# Design review: a minibinder for ribosomal protein uS15

The target is the small ribosomal subunit protein uS15 from Cyanophyceae.

Target sequence: MALLQERKLEIFSEYQKHPTDTGSSDVQVALLTERVNQLTTHLKLHPKDFSSRRSLLKIIGQRKRLLAYVRNQDRAHYKQLIQSLGVRG

Starting binder sequence: SDEEFKAYLKKKAKKAGFDPNDPKIKKLIDMTVEDFEEDMEIVKKQLGGDEDDDEYEKLIEALEKEYKVLLLEDLLALLEKLAKKGLVKKKKNQ

Folding the sequences together gives this model.
Amino acid sequence: MALLQERKLEIFSEYQKHPTDTGSSDVQVALLTERVNQLTTHLKLHPKDFSSRRSLLKIIGQRKRLLAYVRNQDRAHYKQLIQSLGVRG
Amino acid sequence: SDEEFKAYLKKKAKKAGFDPNDPKIKKLIDMTVEDFEEDMEIVKKQLGGDEDDDEYEKLIEALEKEYKVLLLEDLLALLEKLAKKGLVKKKKNQ
């Protein structure tokens, strides 16, 4: 189960050229994380906003895939990125 | 309902020319179901709603329905890409 899940993500990484630059990936993950926070706050107040619903779901999948790519390329960098973005505690 | 989503993915994969009984394809379908469950749990926690709130429940139901479609689209796109690289089998008369 866990090996196949990593294999699926590895295949996605091979399939897409972007993002192939780890530094660029840090910026992209940070931007996606900010968008998730904005969209969830917005949806609490405006739950029937169809456009925001769809955007949230796409961004969650995008961020998950991008983080998996970063982990596969450089696990030490991945741990630093996770700490800097979302685990402020 | 996880069985319903799994059956839906199998049916759509079969219509696209992919054998849902192929071990690789079956495992990718299973992972898609697991991704759905994990991702929706994250969404529910981020929204932080009251389960007795009708608007919250309607929002969650809508997000679940919409996300199942997005995950199917991603799965089929992945399968097509893998087939072009010769990593999974696709039937040519479809």
């Amino acid at each position: 189960m866990a090996l196949l899940q990593e294999r699926k993500l590895e295949i996605f990484s091979e399939y897409q050229k972007h993002p192939t630059d780890t530094g660029s990936s840090d910026v992209q993950v940070a931007l996606l994380t900010e968008r998730v926070n904005q969209l969830t706050t917005h949806l609490k107040l405006h739950p029937k906003d169809f456009s925001s619903r769809r955007s949230l779901l796409k961004i969650i999948g995008q961020r998950k895939r991008l983080l998996a790519y970063v982990r596969n390329q450089d696990r030490a960098h991945y741990k630093q990125l996770i700490q800097s973005l979302g685990v402020r505690g | 309902s996880d069985e319903e989503f799994k059956a839906y993915l199998k049916k759509k994969a079969k219509k696209a020319g992919f054998d849902p009984n192929d071990p690789k394809i079956k495992k990718l379908i299973d992972m898609t179901v697991e991704d759905f469950e994990e991702d929706m749990e994250i969404v529910k926690k981020q929204l932080g709603g009251d389960e007795d709130d009708d608007e919250y429940e309607k929002l969650i139901e809508a997000l679940e329905k919409e996300y199942k479609v997005l995950l199917l689209e991603d799965l089929l796109a992945l399968l097509e890409k893998l087939a072009k690289k010769g990593l999974v089998k696709k039937k040519k008369n479809q």

Every structure and binding outcome here is a computed prediction, and nothing has been measured.

## 1. L47F

Binder L47, on helix 2, rests against target T40. With L47F, the new design is predicted to outperform the starting one as a binder. F47 keeps T40 and also reaches target L43, K44 and L56, while binder Q46 gains hydrogen bonds to target N37 and T40. The ring likely covers a nonpolar patch that leucine cannot span. This becomes the working design.

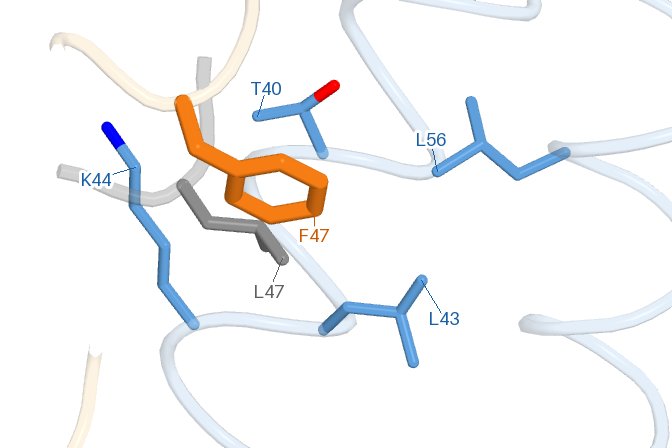
L47F, with the old side chain in gray, the new one in orange, and target T40, L43, K44 and L56 in blue. Each close-up shows one of several predicted models, with close polar atoms joined by dashes; only those that persist from model to model count as bonds in the text.

## 2. D35E/L63S

Binder D35, on helix 2, forms a salt bridge with target K64, and binder L63, on helix 3, lies against target R53 and L57. The predicted change in binding is a decrease, so the working design stands. Binder E35 pairs with target R65 instead, as does binder D74, and S63 touches only L57. Lost nonpolar bulk at position 63 is a plausible cause, but neither substitution is tested alone.

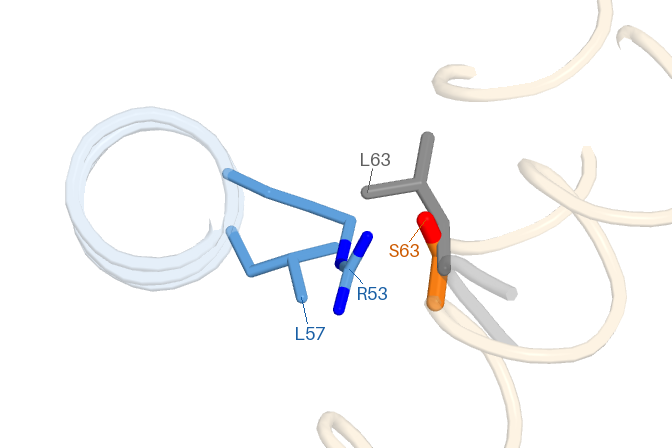
L63S beside target R53 and L57.

## 3. Q46L

Binder Q46, on helix 2, touches target V36 and T40 and hydrogen-bonds to N37 and T40. Q46L is expected to leave affinity about where it is, and is not kept. Leucine retains only the V36 contact. The hydrogen bonds may be worth little on balance, since water can satisfy the same groups.

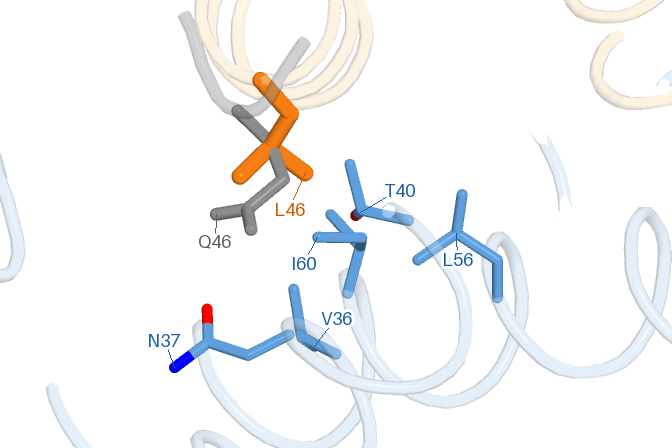
Q46L with target V36, N37 and T40.

## 4. I42M

Binder I42, on helix 2, sits against target I60. By prediction, I42M probably impairs binding severely, and I42 stays. Methionine keeps I60 and adds target R63, while binder Q46 loses its hydrogen bond to target T40. These small changes do not explain so large a drop.

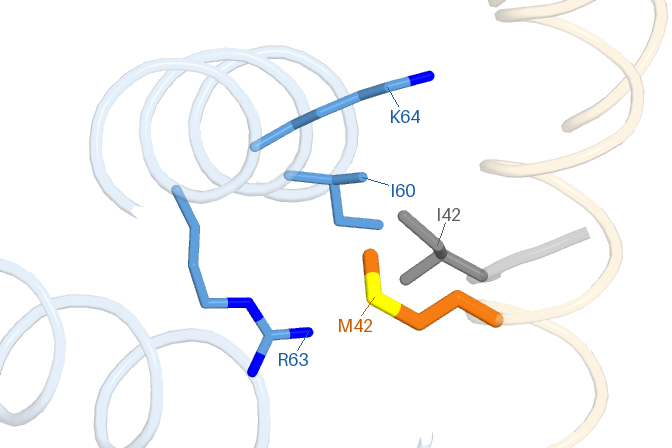
I42M with target I60, R63 and K64.

## 5. D39E

Binder D39, on helix 2, contacts target I60 and K64 and forms a salt bridge with the lysine. If D39E goes ahead, the working design is predicted to be the better binder, so it is retained. E39 keeps the bridge but leaves I60, as does binder V43. In this setting, the longer side chain may hold its charge pair at the cost of close packing.

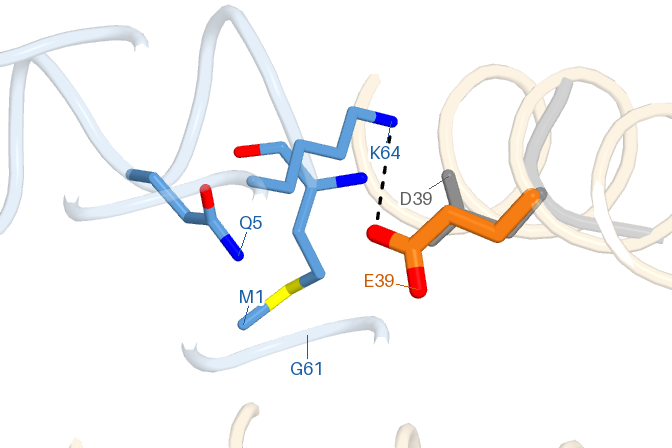
D39E, with the old binder laid onto the new pose, near target M1, Q5, G61 and K64.

## 6. L70W

Binder L70, on helix 3, touches target R54 and L57 in the working design. Computed binding decreases with L70W, which is set aside. Tryptophan reaches no new partner, and the binder loses both the E73 salt bridge to target R54 and the V43 contact with target I60. The rigid, bulky ring may disturb the surrounding fit.

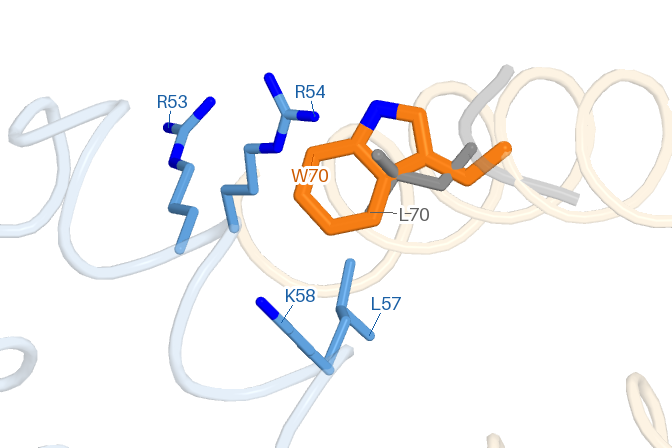
L70W with target R53, R54, L57 and K58.

## 7. L70M

The same binder leucine, against target R54 and L57, now becomes methionine. L70M is expected to raise affinity for the target. M70 keeps both partners and adds target K58, with no losses elsewhere. A slender, flexible chain can likely settle along the nonpolar stems of arginine and lysine better than leucine or tryptophan can. The working design now carries L47F/L70M.

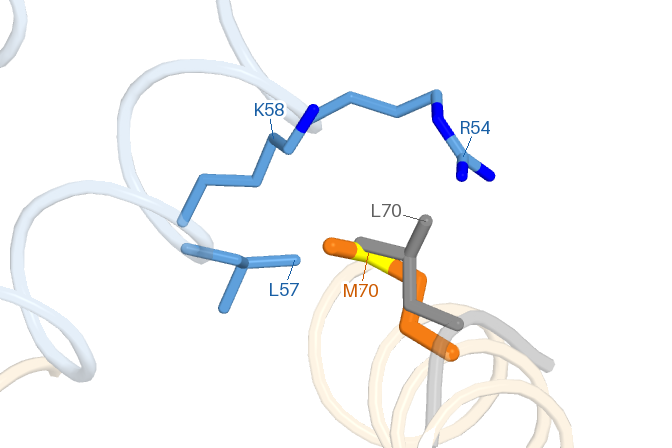
L70M with target R54, L57 and K58.

## 8. D39E

Binder D39 still touches target I60 and bridges to K64, and its substitution is now made with M70 present. The prediction is that D39E greatly impairs binding, and it is not adopted. E39 again holds K64 and loses I60, and this time the binder shifts on the target. The salt bridge alone seems unable to preserve the fit.

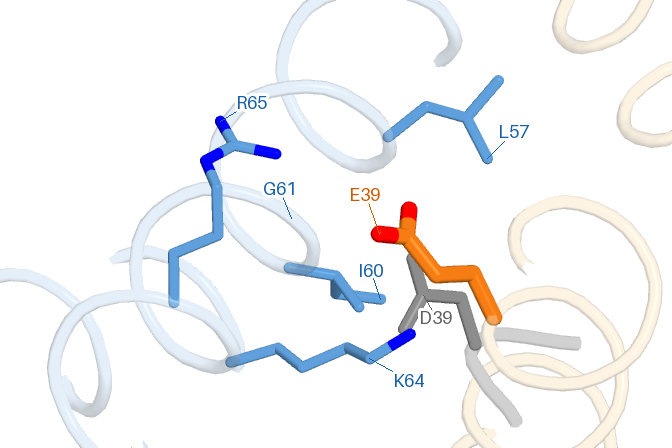
D39E with target L57, I60, G61, K64 and R65.

## 9. E38D/L63E

Binder E38, on helix 2, pairs with target K64, while binder L63 covers target R53 and L57. Set against E38D/L63E, the working design is predicted to be by far the better binder, and it stays. The variant cannot be placed reliably on the target, so its contacts are unknown. A shorter acid may miss K64, and a charge beside L57 may be costly to bury, but this design cannot separate those effects.

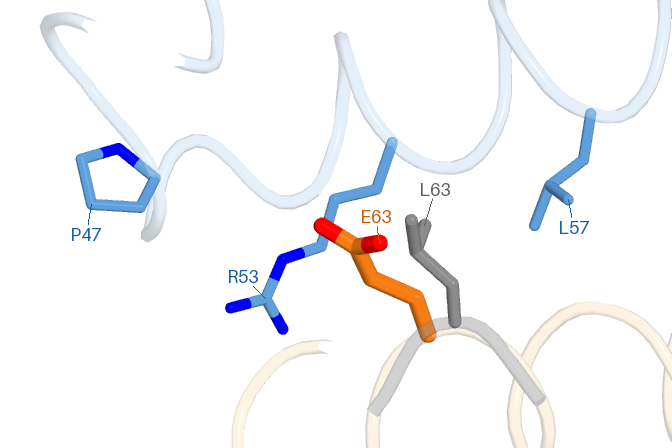
L63E, laid onto the earlier design's pose, with target P47, R53 and L57.

## 10. V43L

Binder V43, on helix 2, only grazes target L57 and I60. Modelled binding goes down with V43L, so valine remains. Leucine makes firmer contact with target L56 and I60, but binder I42 loses I60 and binder Q46 loses its hydrogen bonds. The added bulk appears to displace its neighbours.

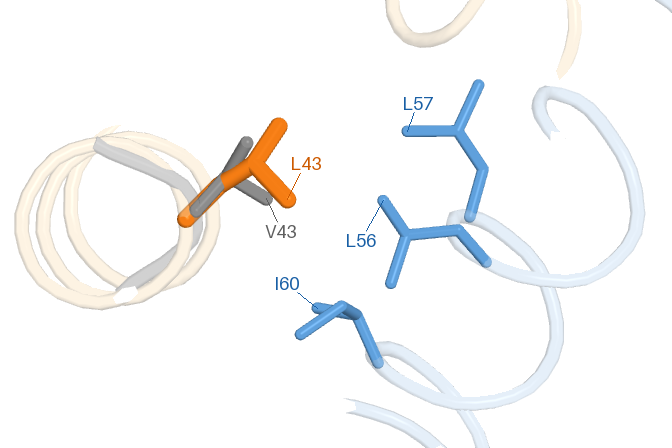
V43L, with the old binder laid onto the new pose, beside target L56, L57 and I60.

## 11. D35N/L63Y

Binder D35 bridges to target K64, and binder L63 rests on target R53 and L57. D35N/L63Y is expected to leave affinity roughly intact, and is not carried forward. N35 hydrogen-bonds to K64, Y63 keeps the leucine's partners, and binder E66 moves its salt bridge from target R54 to R53 and leaves L57. Each new residue may preserve the old one's role, although opposing effects could also cancel.

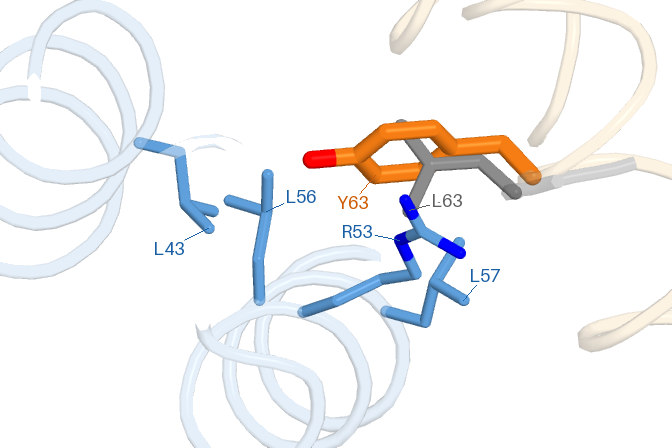
L63Y with target L43, R53, L56 and L57.

## 12. A62S

Binder A62, on helix 3, lies just within reach of target R53. As modelled, A62S probably makes no real difference to binding, and alanine stays. Serine gains a hydrogen bond to R53, which may merely replace one with water.

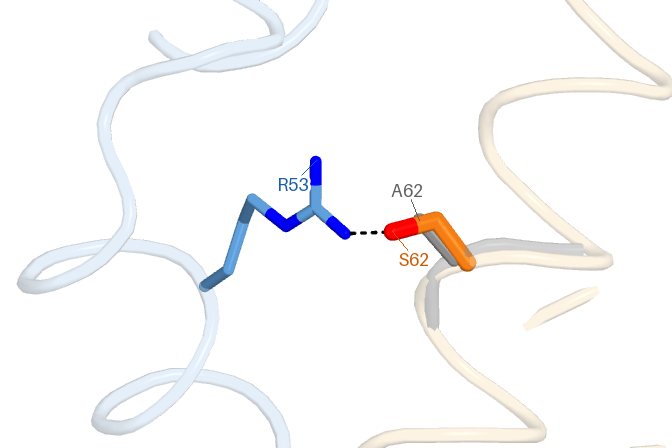
A62S beside target R53.

## 13. D39E/Y67R

Binder D39 touches target I60 and pairs with K64, and binder Y67, on helix 3, leans on target L57. With D39E/Y67R, the new design is predicted to bind better than the working design. E39 now holds I60 as well as the K64 bridge. R67 keeps L57 despite lying near the like charge of target R65, and binder E73 loses its bridge to target R54.

D39E alone fares badly in this same background, so Y67R accounts for the reversal, perhaps by letting helix 2 seat against I60. Y67R alone is untested. Both substitutions join the working design.

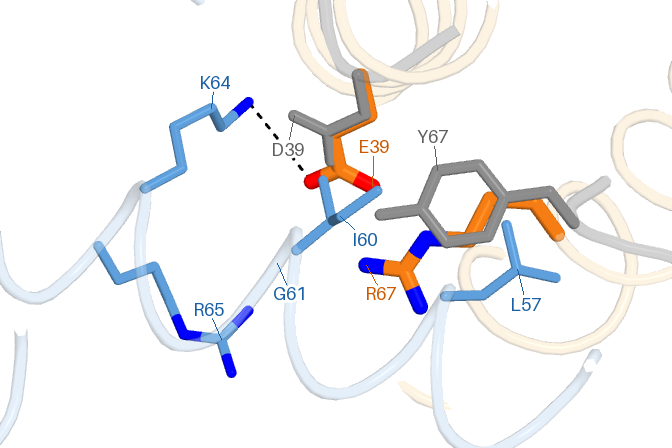
D39E/Y67R with target L57, I60, G61, K64 and R65.

## 14. A62E

Binder A62, in marginal contact with target R53, now becomes glutamate. Predicted binding shows essentially no change, and A62E is left out. E62 forms a salt bridge with R53, but the attraction may only repay the cost of stripping water from the charges.

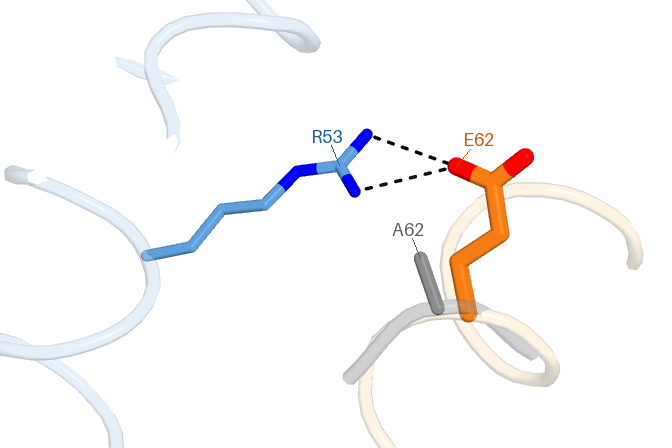
A62E beside target R53.

## 15. A13V

Binder A13, on helix 1, has no lasting contact with the target. A13V is expected to leave affinity much the same, and is not kept. Valine makes no consistent contact either, which likely explains the result.

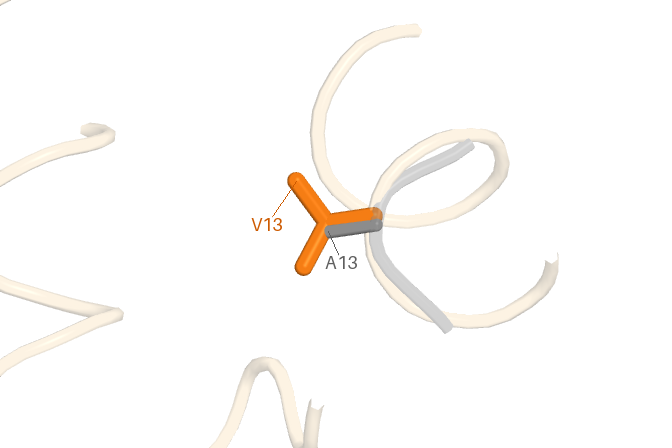
A13V, with the old binder laid onto the new pose and no target residue near enough to draw.

## 16. I42M/A62E

Binder I42 contacts target I60, and binder A62 brushes target R53. The prediction suggests that I42M/A62E makes little difference to binding, so the working design is unchanged. M42 touches target I60 and K64, E62 bridges to R53, and binder V43 closes onto I60. The earlier penalty for I42M is absent, which could reflect A62E or the substitutions adopted since.

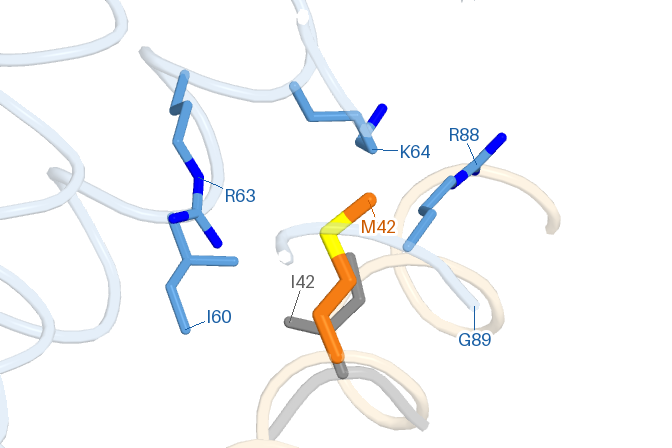
I42M with target I60, R63, K64, R88 and G89.

## 17. E39K

Binder E39 lies against target I60 and forms a salt bridge with K64. If E39K goes ahead, the working design is predicted to bind far better than the variant, so E39 stays. No dependable arrangement of the complex emerges. Reversing the charge likely turns attraction to K64 into repulsion.

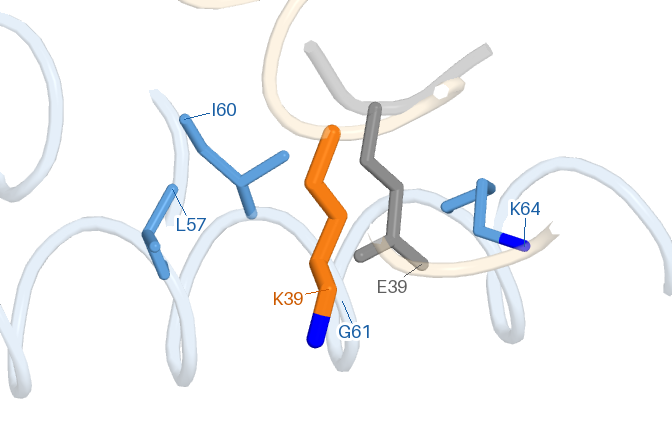
E39K with target L57, I60, G61 and K64.

## 18. L63E

Binder L63, against target R53 and L57, is now replaced on its own. Computed binding drops sharply with L63E, and leucine is retained. The binder's placement is too uncertain to read contacts from. A carboxylate likely suits the surface of L57 poorly, even with R53 nearby. This substitution could by itself account for the result of design 9.

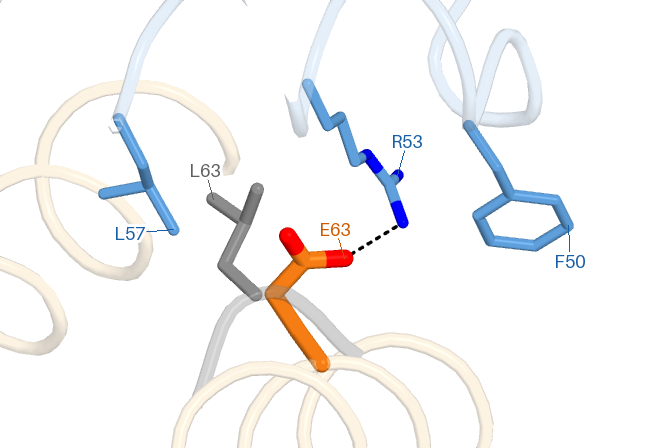
L63E with target F50, R53 and L57.

## The final design

The best overall is design 13, which carries D39E/L47F/Y67R/L70M. It is predicted to bind far better than the starting design, and its interface is modelled with confidence.

Final binder sequence: SDEEFKAYLKKKAKKAGFDPNDPKIKKLIDMTVEDFEEEMEIVKKQFGGDEDDDEYEKLIEALEKERKVMLLEDLLALLEKLAKKGLVKKKKNQ

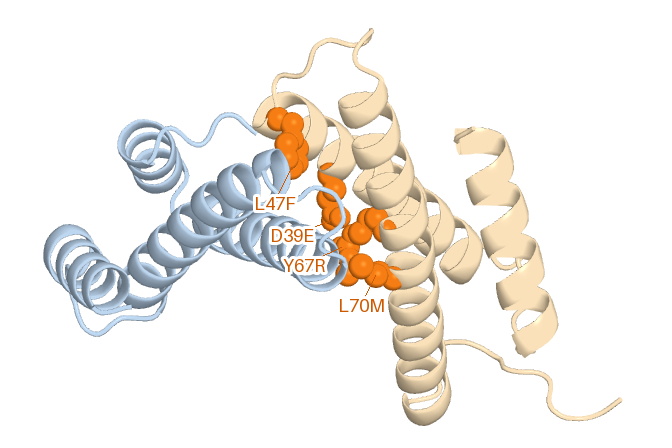
The whole final complex, with the target in pale blue, the binder in pale orange and the side chains that differ from the start as orange spheres.

## What this target wants from a binder

The predictions favor nonpolar packing from binder helices 2 and 3, bordered by acids that meet the target's basic residues. Binder position 47 does better with phenylalanine, which spans target T40, L43, K44 and L56. Position 70 prefers flexible methionine against target R54, L57 and K58. Position 63 suits a large uncharged side chain over target R53 and L57: leucine serves, and tyrosine is tolerated alongside D35N.

Binder D35, E38 and E39 gather around target K64, and binder E66 pairs with target R54. Position 39 is best as an acid that also touches target I60, with glutamate favored only together with binder R67. Polar contacts at binder positions 46 and 62 appear to add little.

The predictions argue against lysine at binder position 39, glutamate and possibly serine at 63, tryptophan at 70 and leucine at 43. Isoleucine is the safer choice at 42. Several designs with weaker predicted binding lose a contact with target I60, so the packing around that residue is worth preserving.